# Side-chain requirements of a helical surface on XerD

The surface covered by the binder was a largely helical face of the site-specific tyrosine recombinase XerD from Mycobacteriaceae, where aliphatic side chains lay among charged ones. The binder, a 72-residue miniprotein, laid its first helix along this face, with further contacts from a loop and its third helix. All structures and outcomes described here were predicted by modelling and, however plausible, remain untested by experiment.

Target sequence: MTTPSPLRSALDDQVQGYLDHLTIERGVAANTLSSYRRDLRRYAEHLTERGIHDLAEVVESDVSDFLIELRRGDPESGVAGLSAVSAARAVVAVRGLHRFATAEGMTELDAPAA

Starting binder: SRSRRERMAAIFEILRPEFEENVEEILERLLAENGDSGLTVEELQEYIDRDFPPEHAREIREIVERFLRRRQ

Backbone model:
């Protein structure tokens, strides 16, 4: 019921929650966690630049634009595009984040996937 | 206008095939550099596992096996 503090967005909390989940419940190694943190920071920055501060606000075009920018980069800000390996890794991180956030927000979904 | 659930499902529909496409691009490039006869499923898996957390190994192996079957 309470809103997040004005210094942190729901998006920031969601990303940190997923990283904590990976550490505590999945036992992900530190260097793997470092890679996920970097990839998710890139995604969170992309969303924030679009005025998105909660994963619930994300629509498919926000994701597809991110995927395009990942491979092409952003010449105006000096960001080089990622290799296919790095892009695939970023996709894995983003997919895991959204799956985690969906599971947290949908208490009845534990049953329907057969 | 769409519900939150429908938006999340649409996002997953984008992300799943995107991962497969990137893995397949890596495999195409690797085979182009090394020739088809020089690589096994295990060798392709090992190359890709170097860059991905081990929990993705089964998904990657399935992609590799499908990829090689299509090239027979």
């Amino acid at each position: 019921m309470t809103t997040p503090s004005p210094l942190r967005s729901a998006l920031d909390d969601q990303v940190q929650g997923y990283l904590d989940h990976l550490t505590i419940e999945r036992g992900v190694a530190a260097n793997t966690l470092s890679s996920y943190r970097r990839d998710l920071r890139r995604y969170a920055e992309h969303l924030t630049e679009r005025g998105i501060h909660d994963l619930a606000e994300v629509v498919e075009s926000d994701v597809s634009d991110f995927l395009i920018e990942l491979r092409r980069g952003d010449p105006e800000s000096g960001v080089a595009g990622l290799s296919a390996v790095s892009a695939a890794r970023a996709v894995v991180a983003v997919r895991g984040l959204h799956r985690f956030a969906t599971a947290e927000g949908m208490t009845e979904l534990d049953a329907p996937a057969a | 206008s769409r519900s939150r659930r429908e938006r999340m499902a649409a996002i997953f529909e984008i992300l799943r095939p995107e991962f497969e496409e990137n893995v397949e691009e890596i495999l195409e490039r690797l085979l182009a550099e090394n020739g088809d006869s020089g690589l096994t499923v295990e060798e392709l898996q090992e190359y890709i596992d170097r860059d991905f957390p081990p929990e993705h190994a089964r998904e990657i192996r399935e992609i590799v096996e499908r990829f090689l079957r299509r090239r027979q």

Each variant was made from the best design so far, termed the baseline, and compared with it. Mutations always refer to the binder.

## The first helix and the centre of the site

Carrying p.Ile11Leu and p.Ala32Glu, the binder was predicted to attach far less firmly. Ile11 had sat among target Val58, Val59, Val63 and His98, whereas Ala32 had no stable contact. The variant could not be placed with confidence. Leucine branches differently from isoleucine and may have fitted this pocket poorly, although the new glutamate could also have contributed.

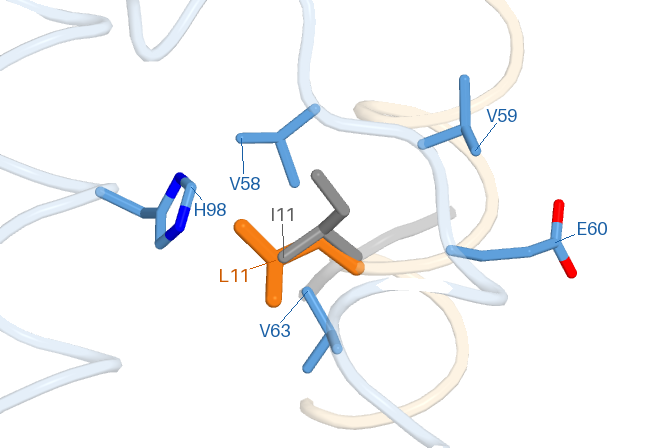
The p.Ile11Leu mutation, overlaid on the baseline pose near target Val58, Val59, Val63 and His98, with the old side chain gray, the new one orange and target residues blue. These views use one predicted model apiece and draw its polar contacts as dashes; a bond that most other predictions lack is treated as absent in the text.

Predicted affinity after p.Arg4Lys and p.Phe19Ile stood about level with the baseline, which was retained. Position 4 only grazed the target with either residue. Phe19 had rested on target Ala88 and Val92, while isoleucine met Val91, Val92 and Arg95. Elsewhere, binder Phe12 and His56 gained contact with target Arg95, and Ile11 lost target His98. An aromatic ring thus appeared dispensable at position 19.

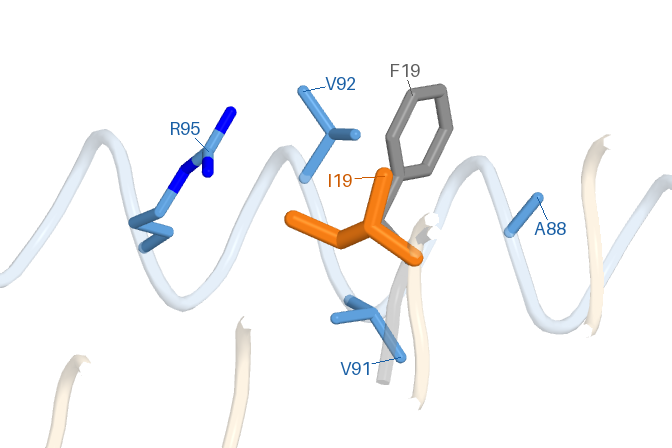
The p.Phe19Ile mutation beside target Ala88, Val91, Val92 and Arg95.

Against the baseline, the p.Leu15Gln and p.His56Gln variant lost heavily on predicted affinity. Leu15 had nestled against target Val63, Leu67, Val94 and Arg95, and His56, in the third helix, against target Val92. No reliable pose emerged. Burying a polar amide among aliphatic groups is costly, which made position 15 a plausible, though unproven, cause.

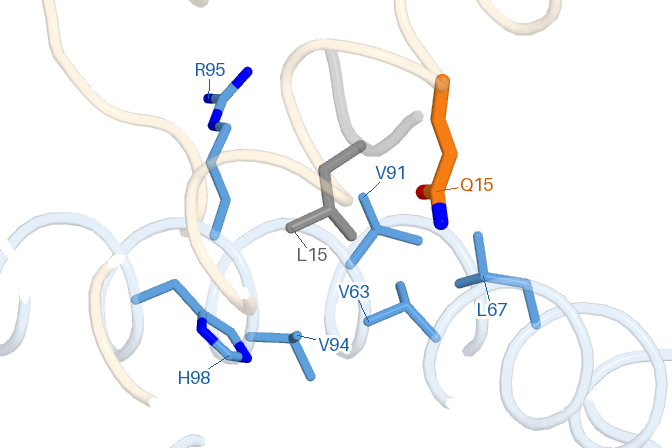
The p.Leu15Gln mutation, overlaid on the baseline pose near target Val63, Leu67, Val94 and Arg95.

According to the model, p.Phe12His with p.Asp51Ala decreased binding. Phe12 had lain against target His98 and Arg99, while Asp51, in the second helix, only brushed target Val85 and Arg89. The variant's placement was uncertain, but a smaller, more polar ring may have covered the target's histidine and arginine less well.

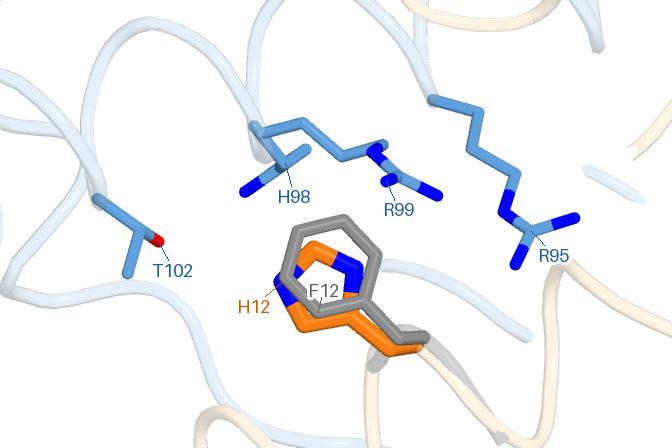
The p.Phe12His mutation beside target Arg95, His98, Arg99 and Thr102.

The binder bearing p.Arg7Glu and p.Phe19Gly was expected to stick far worse than the baseline, and had no dependable pose. Arg7 had hydrogen-bonded to the backbone of target Ala56 and leaned on Val59, and glutamate cannot donate such a bond. Glycine removed the side chain that had covered target Ala88 and Val92, and also tends to destabilize helices. Either change could have accounted for the loss.

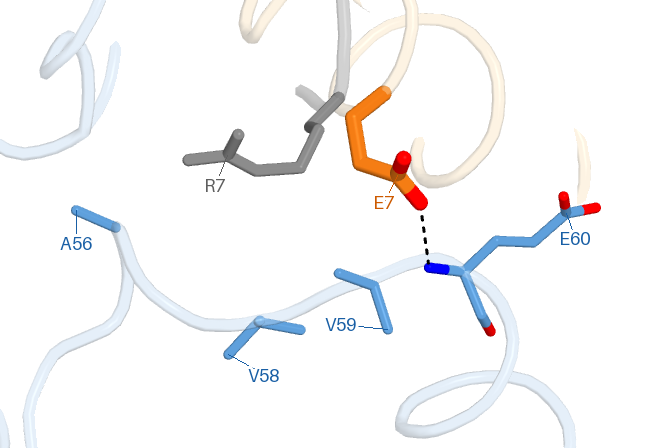
The p.Arg7Glu mutation beside target Ala56, Val58, Val59 and Glu60.

## The ends of the first helix and the loop

With p.Arg2Lys and p.Glu25Trp, the binder was predicted to hold on much less firmly. Arg2 had formed a salt bridge with target Glu60, and Glu25 had rested on target Ala84. Lysine preserved the charge, so the bulky indole was perhaps the greater disturbance, but the model offered no trustworthy complex in which to check this.

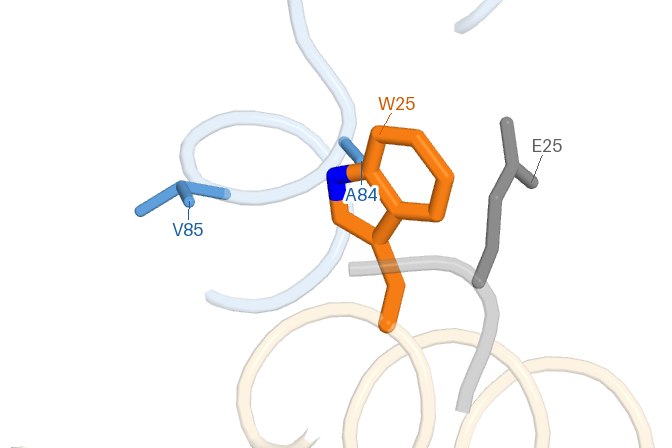
The p.Glu25Trp mutation beside target Ala84 and Val85.

Computed affinity after p.Phe19Val and p.Phe52Arg fell far below that of the baseline. Both phenylalanines, one in the first helix and one in the loop, had touched target Ala88, and the binding mode became uncertain without them. Valine may have been too short to fill the space, and arginine brought a positive charge near target Arg89.

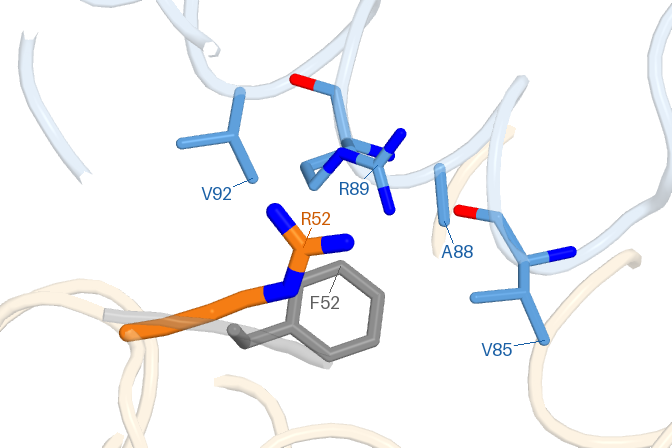
The p.Phe52Arg mutation, overlaid on the baseline pose near target Val85, Ala88, Arg89 and Val92.

Set against the baseline, the p.Met8Phe and p.Phe19Met variant lost on modelled affinity and lacked a well-defined pose. Met8 had only skimmed target Leu55, His98 and Thr102. A rigid ring may have crowded that edge, or flexible methionine may have covered target Ala88 and Val92 less effectively than Phe19 had.

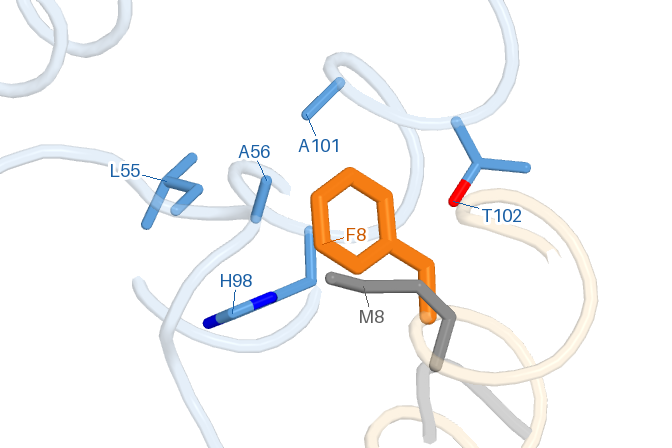
The p.Met8Phe mutation beside target Leu55, His98 and Thr102.

In the model, p.Glu18Leu with p.Pro53Glu greatly increased binding, and this variant became the baseline. Glu18 had lain against target Leu67 and Val91, whereas leucine packed against Ser64 and Leu67, probably sparing the cost of holding a carboxylate on a nonpolar patch. In the loop, Pro53 had touched target Tyr36, and glutamate instead hydrogen-bonded to Thr32. Binder Glu55 also gained a salt bridge with target Arg26, while Phe12 and Phe19 reached target Arg95 and Val91, respectively. The gain could not be assigned to either mutation alone.

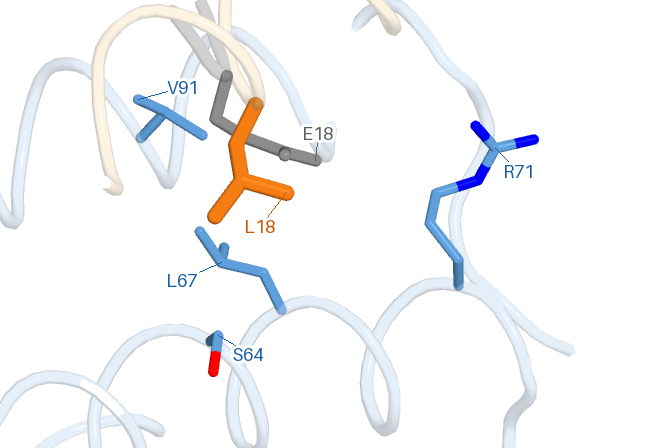
The p.Glu18Leu mutation beside target Ser64, Leu67, Arg71 and Val91.

## The charged rim

The binder bearing p.Ala10Gly and p.Glu59Pro was predicted to stick far worse than the new baseline. Ala10 had touched target Glu60, and Glu59 had formed a salt bridge with target Arg95. No convincing pose remained. Both replacements are poor helix formers, so the fold may have suffered along with these contacts.

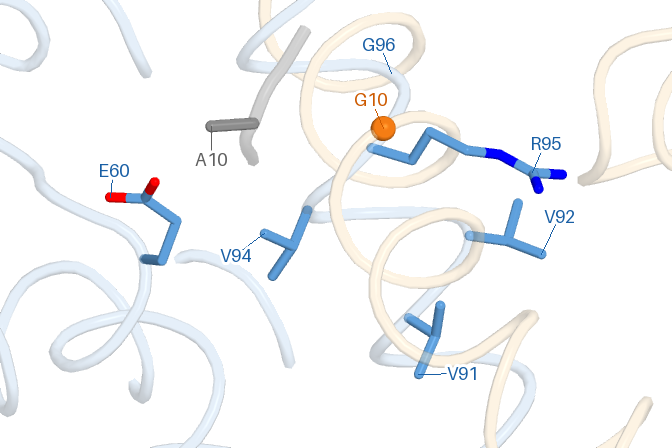
The p.Ala10Gly mutation, overlaid on the baseline pose, with target Glu60, Val91 and Arg95 among the residues drawn.

Carrying p.Phe12Ser and p.Glu55Gln, the binder was expected to attach much more weakly. Phe12 had spanned target Arg95, His98 and Arg99, but serine scarcely reached Arg99. Neutral glutamine gave up the salt bridge to target Arg26 and found no lasting partner. The binder shifted, and its His56 lost a hydrogen bond to target Arg95. Both lost packing and lost charge pairing probably mattered.

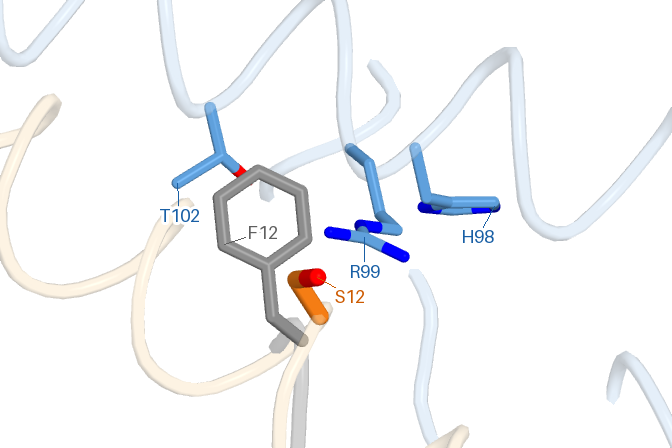
The p.Phe12Ser mutation near target His98, Arg99 and Thr102, with the old binder overlaid on the new pose.

Predicted affinity after p.Phe12Tyr and p.Glu25Phe stood far below that of the baseline, and the complex was poorly determined. In this baseline, Glu25 had paired with target Arg71 as well as touching Ala84, and phenylalanine could not keep that salt bridge. Tyrosine added only a hydroxyl to the ring lying against target Arg95, His98 and Arg99, and its share of the loss was unclear.

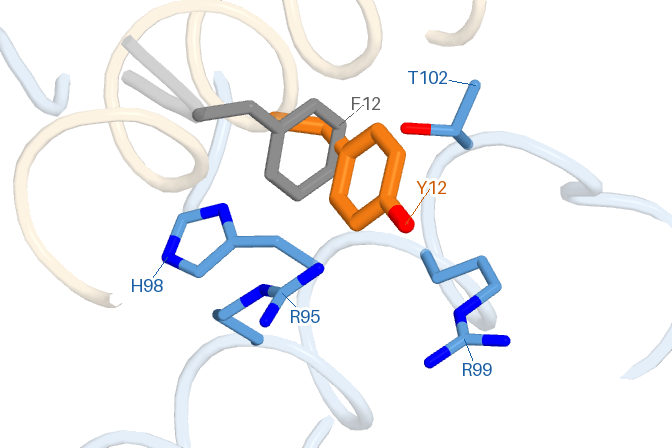
The p.Phe12Tyr mutation beside target Arg95, His98, Arg99 and Thr102.

Compared with the baseline, the p.Arg4His and p.Glu59Ser variant lost by a wide margin on computed affinity. Arg4 had leaned on target Ala56, and serine was too short and lacked the charge to replace the salt bridge from Glu59 to target Arg95. The variant had no secure placement. This second loss involving Glu59 suggested, without proving, that the ion pair mattered.

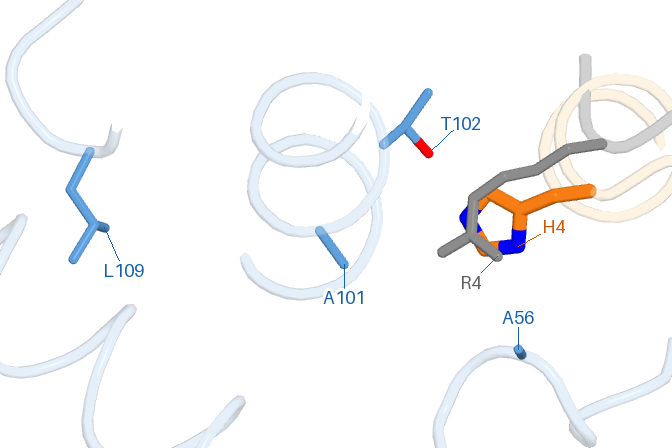
The p.Arg4His mutation beside target Ala56, Ala101, Thr102 and Leu109.

## The flanks of the hydrophobic strip

According to the model, p.Asn22Leu with p.Asp51Phe increased binding, and both were carried into the next baseline. Asn22 had hydrogen-bonded to target Arg71 and touched Ala84, Ala87 and Ala88. Leucine kept the alanine contacts and packed against Leu67 and Arg71. Asp51 had touched target Val85 and formed a salt bridge with Arg89, whereas phenylalanine packed against both and hydrogen-bonded to Arg89 through its backbone. The added nonpolar burial apparently outweighed the polar bonds surrendered, including that from binder Glu53 to target Thr32.

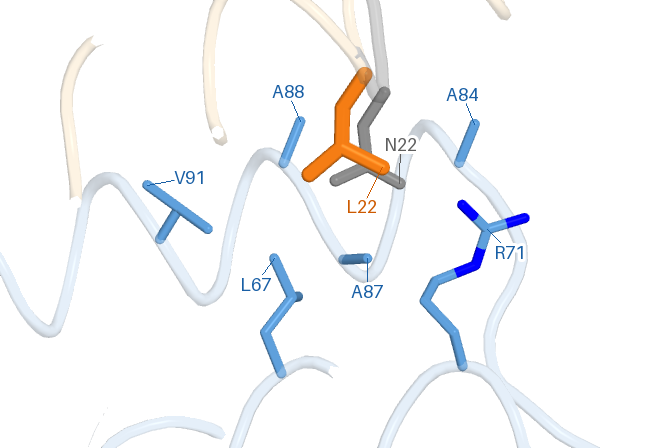
The p.Asn22Leu mutation beside target Leu67, Arg71, Ala84, Ala87 and Ala88.

The binder bearing p.Ile11Leu and p.His56Leu was predicted to stick far worse than this baseline, and could not be positioned reliably. His56 had touched target Val92 and hydrogen-bonded to Arg95, a bond unavailable to a leucine side chain. Leucine at position 11 had now featured in two large losses, consistent with a shape preference in the pocket at target Val58, Val59, Val63 and His98.

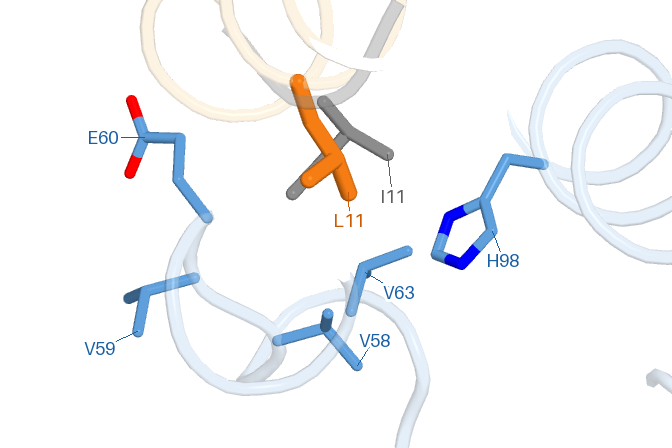
The p.Ile11Leu mutation beside target Val58, Val59, Val63 and His98.

With p.Arg7Trp and p.Glu55Val, the binder was expected to attach less firmly. Tryptophan exchanged the hydrogen bond from Arg7 to the backbone of target Ala56 for one to that of Val58, and packed against Leu55 and Ala56. Valine hardly reached target Arg26, which paired with binder Glu53 instead, and binder Arg2 lost its salt bridge to target Glu60. The new contacts seemingly did not repay those lost.

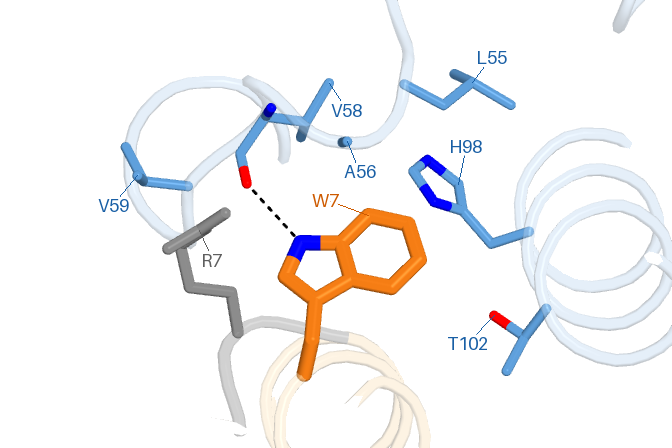
The p.Arg7Trp mutation beside target Leu55, Ala56, Val58 and Val59.

Modelled affinity after p.Ala10Arg and p.Pro17Arg rose above that of the baseline, and both mutations were kept. Ala10 had merely touched target Glu60, whereas arginine added a salt bridge, taking over from binder Arg2. Position 17 made no persistent contact before or after, although removing proline may have steadied the first helix. Binder Ile14 and Leu18 gained packing on target Val63 and Val91, respectively, while Met8 lost target His98 and Phe12 lost target Arg95.

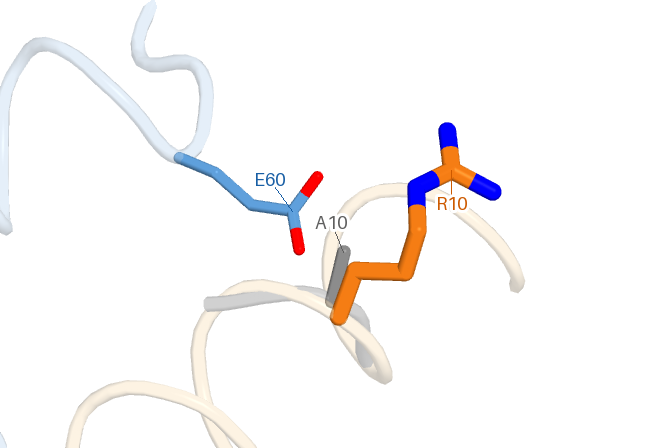
The p.Ala10Arg mutation beside target Glu60.

Against that baseline, the p.Met8Leu and p.Phe52Ser variant lost heavily on predicted affinity. Position 8 remained marginal, but serine only grazed target Val92, where Phe52 had covered Ala88, Arg89 and Val92. Binder Leu18 and His56 lost packing, and Phe51 lost its backbone hydrogen bond. New contacts from binder Glu53 to target Arg26 and Tyr36 did not compensate, suggesting that the ring had anchored the loop.

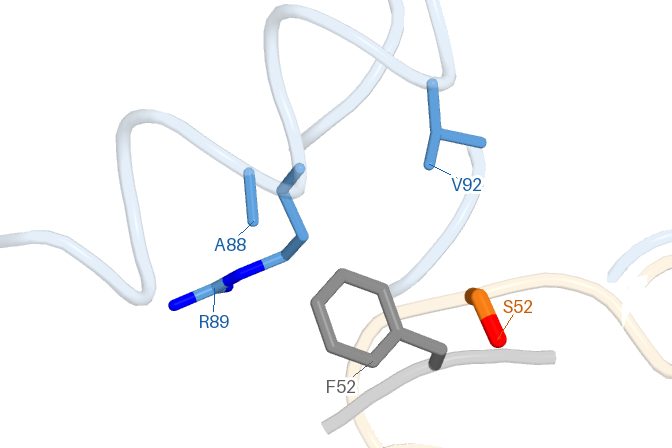
The p.Phe52Ser mutation beside target Ala88, Arg89 and Val92.

## What the XerD surface asked of a binder

The best design combined p.Ala10Arg, p.Pro17Arg, p.Glu18Leu, p.Asn22Leu, p.Asp51Phe and p.Pro53Glu. It had a confidently modelled interface and was predicted to bind far better than the starting binder.

Final binder: SRSRRERMARIFEILRRLFEELVEEILERLLAENGDSGLTVEELQEYIDRFFEPEHAREIREIVERFLRRRQ

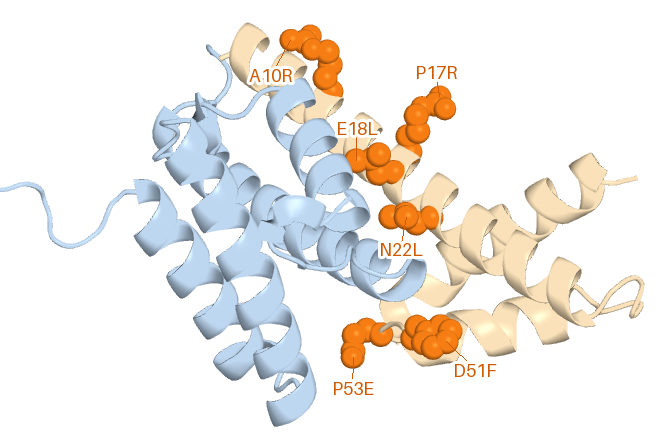
The whole final complex, with the target pale blue, the binder pale orange and side chains that differ from the start shown as orange spheres.

Because mutations came in pairs, preferences at single positions remained inferences. The predictions favored a continuous nonpolar face on the binder's first helix: isoleucine at 11, leucine at 15, 18 and 22, and phenylalanine or isoleucine at 19, covering the target from Val58, Val63 and Leu67 across to Ala88 and Val92. They also favored phenylalanine at binder position 12, against target His98 and Arg99, and at 51 and 52, around target Arg89.

At the rim, the predictions favored complementary polar groups. Binder Arg10 paired with target Glu60, and binder Glu25, Glu55 and Glu59 with target Arg71, Arg26 and Arg95, respectively. Binder Arg7 and Glu53 hydrogen-bonded to the target's Ala56 backbone and Thr32, and binder His56 rested on target Val92. The changes to avoid, by the same predictions, were small or polar residues at the nonpolar anchors, leucine at 11, removal of the glutamates facing target arginines, and glycine or proline within the helices.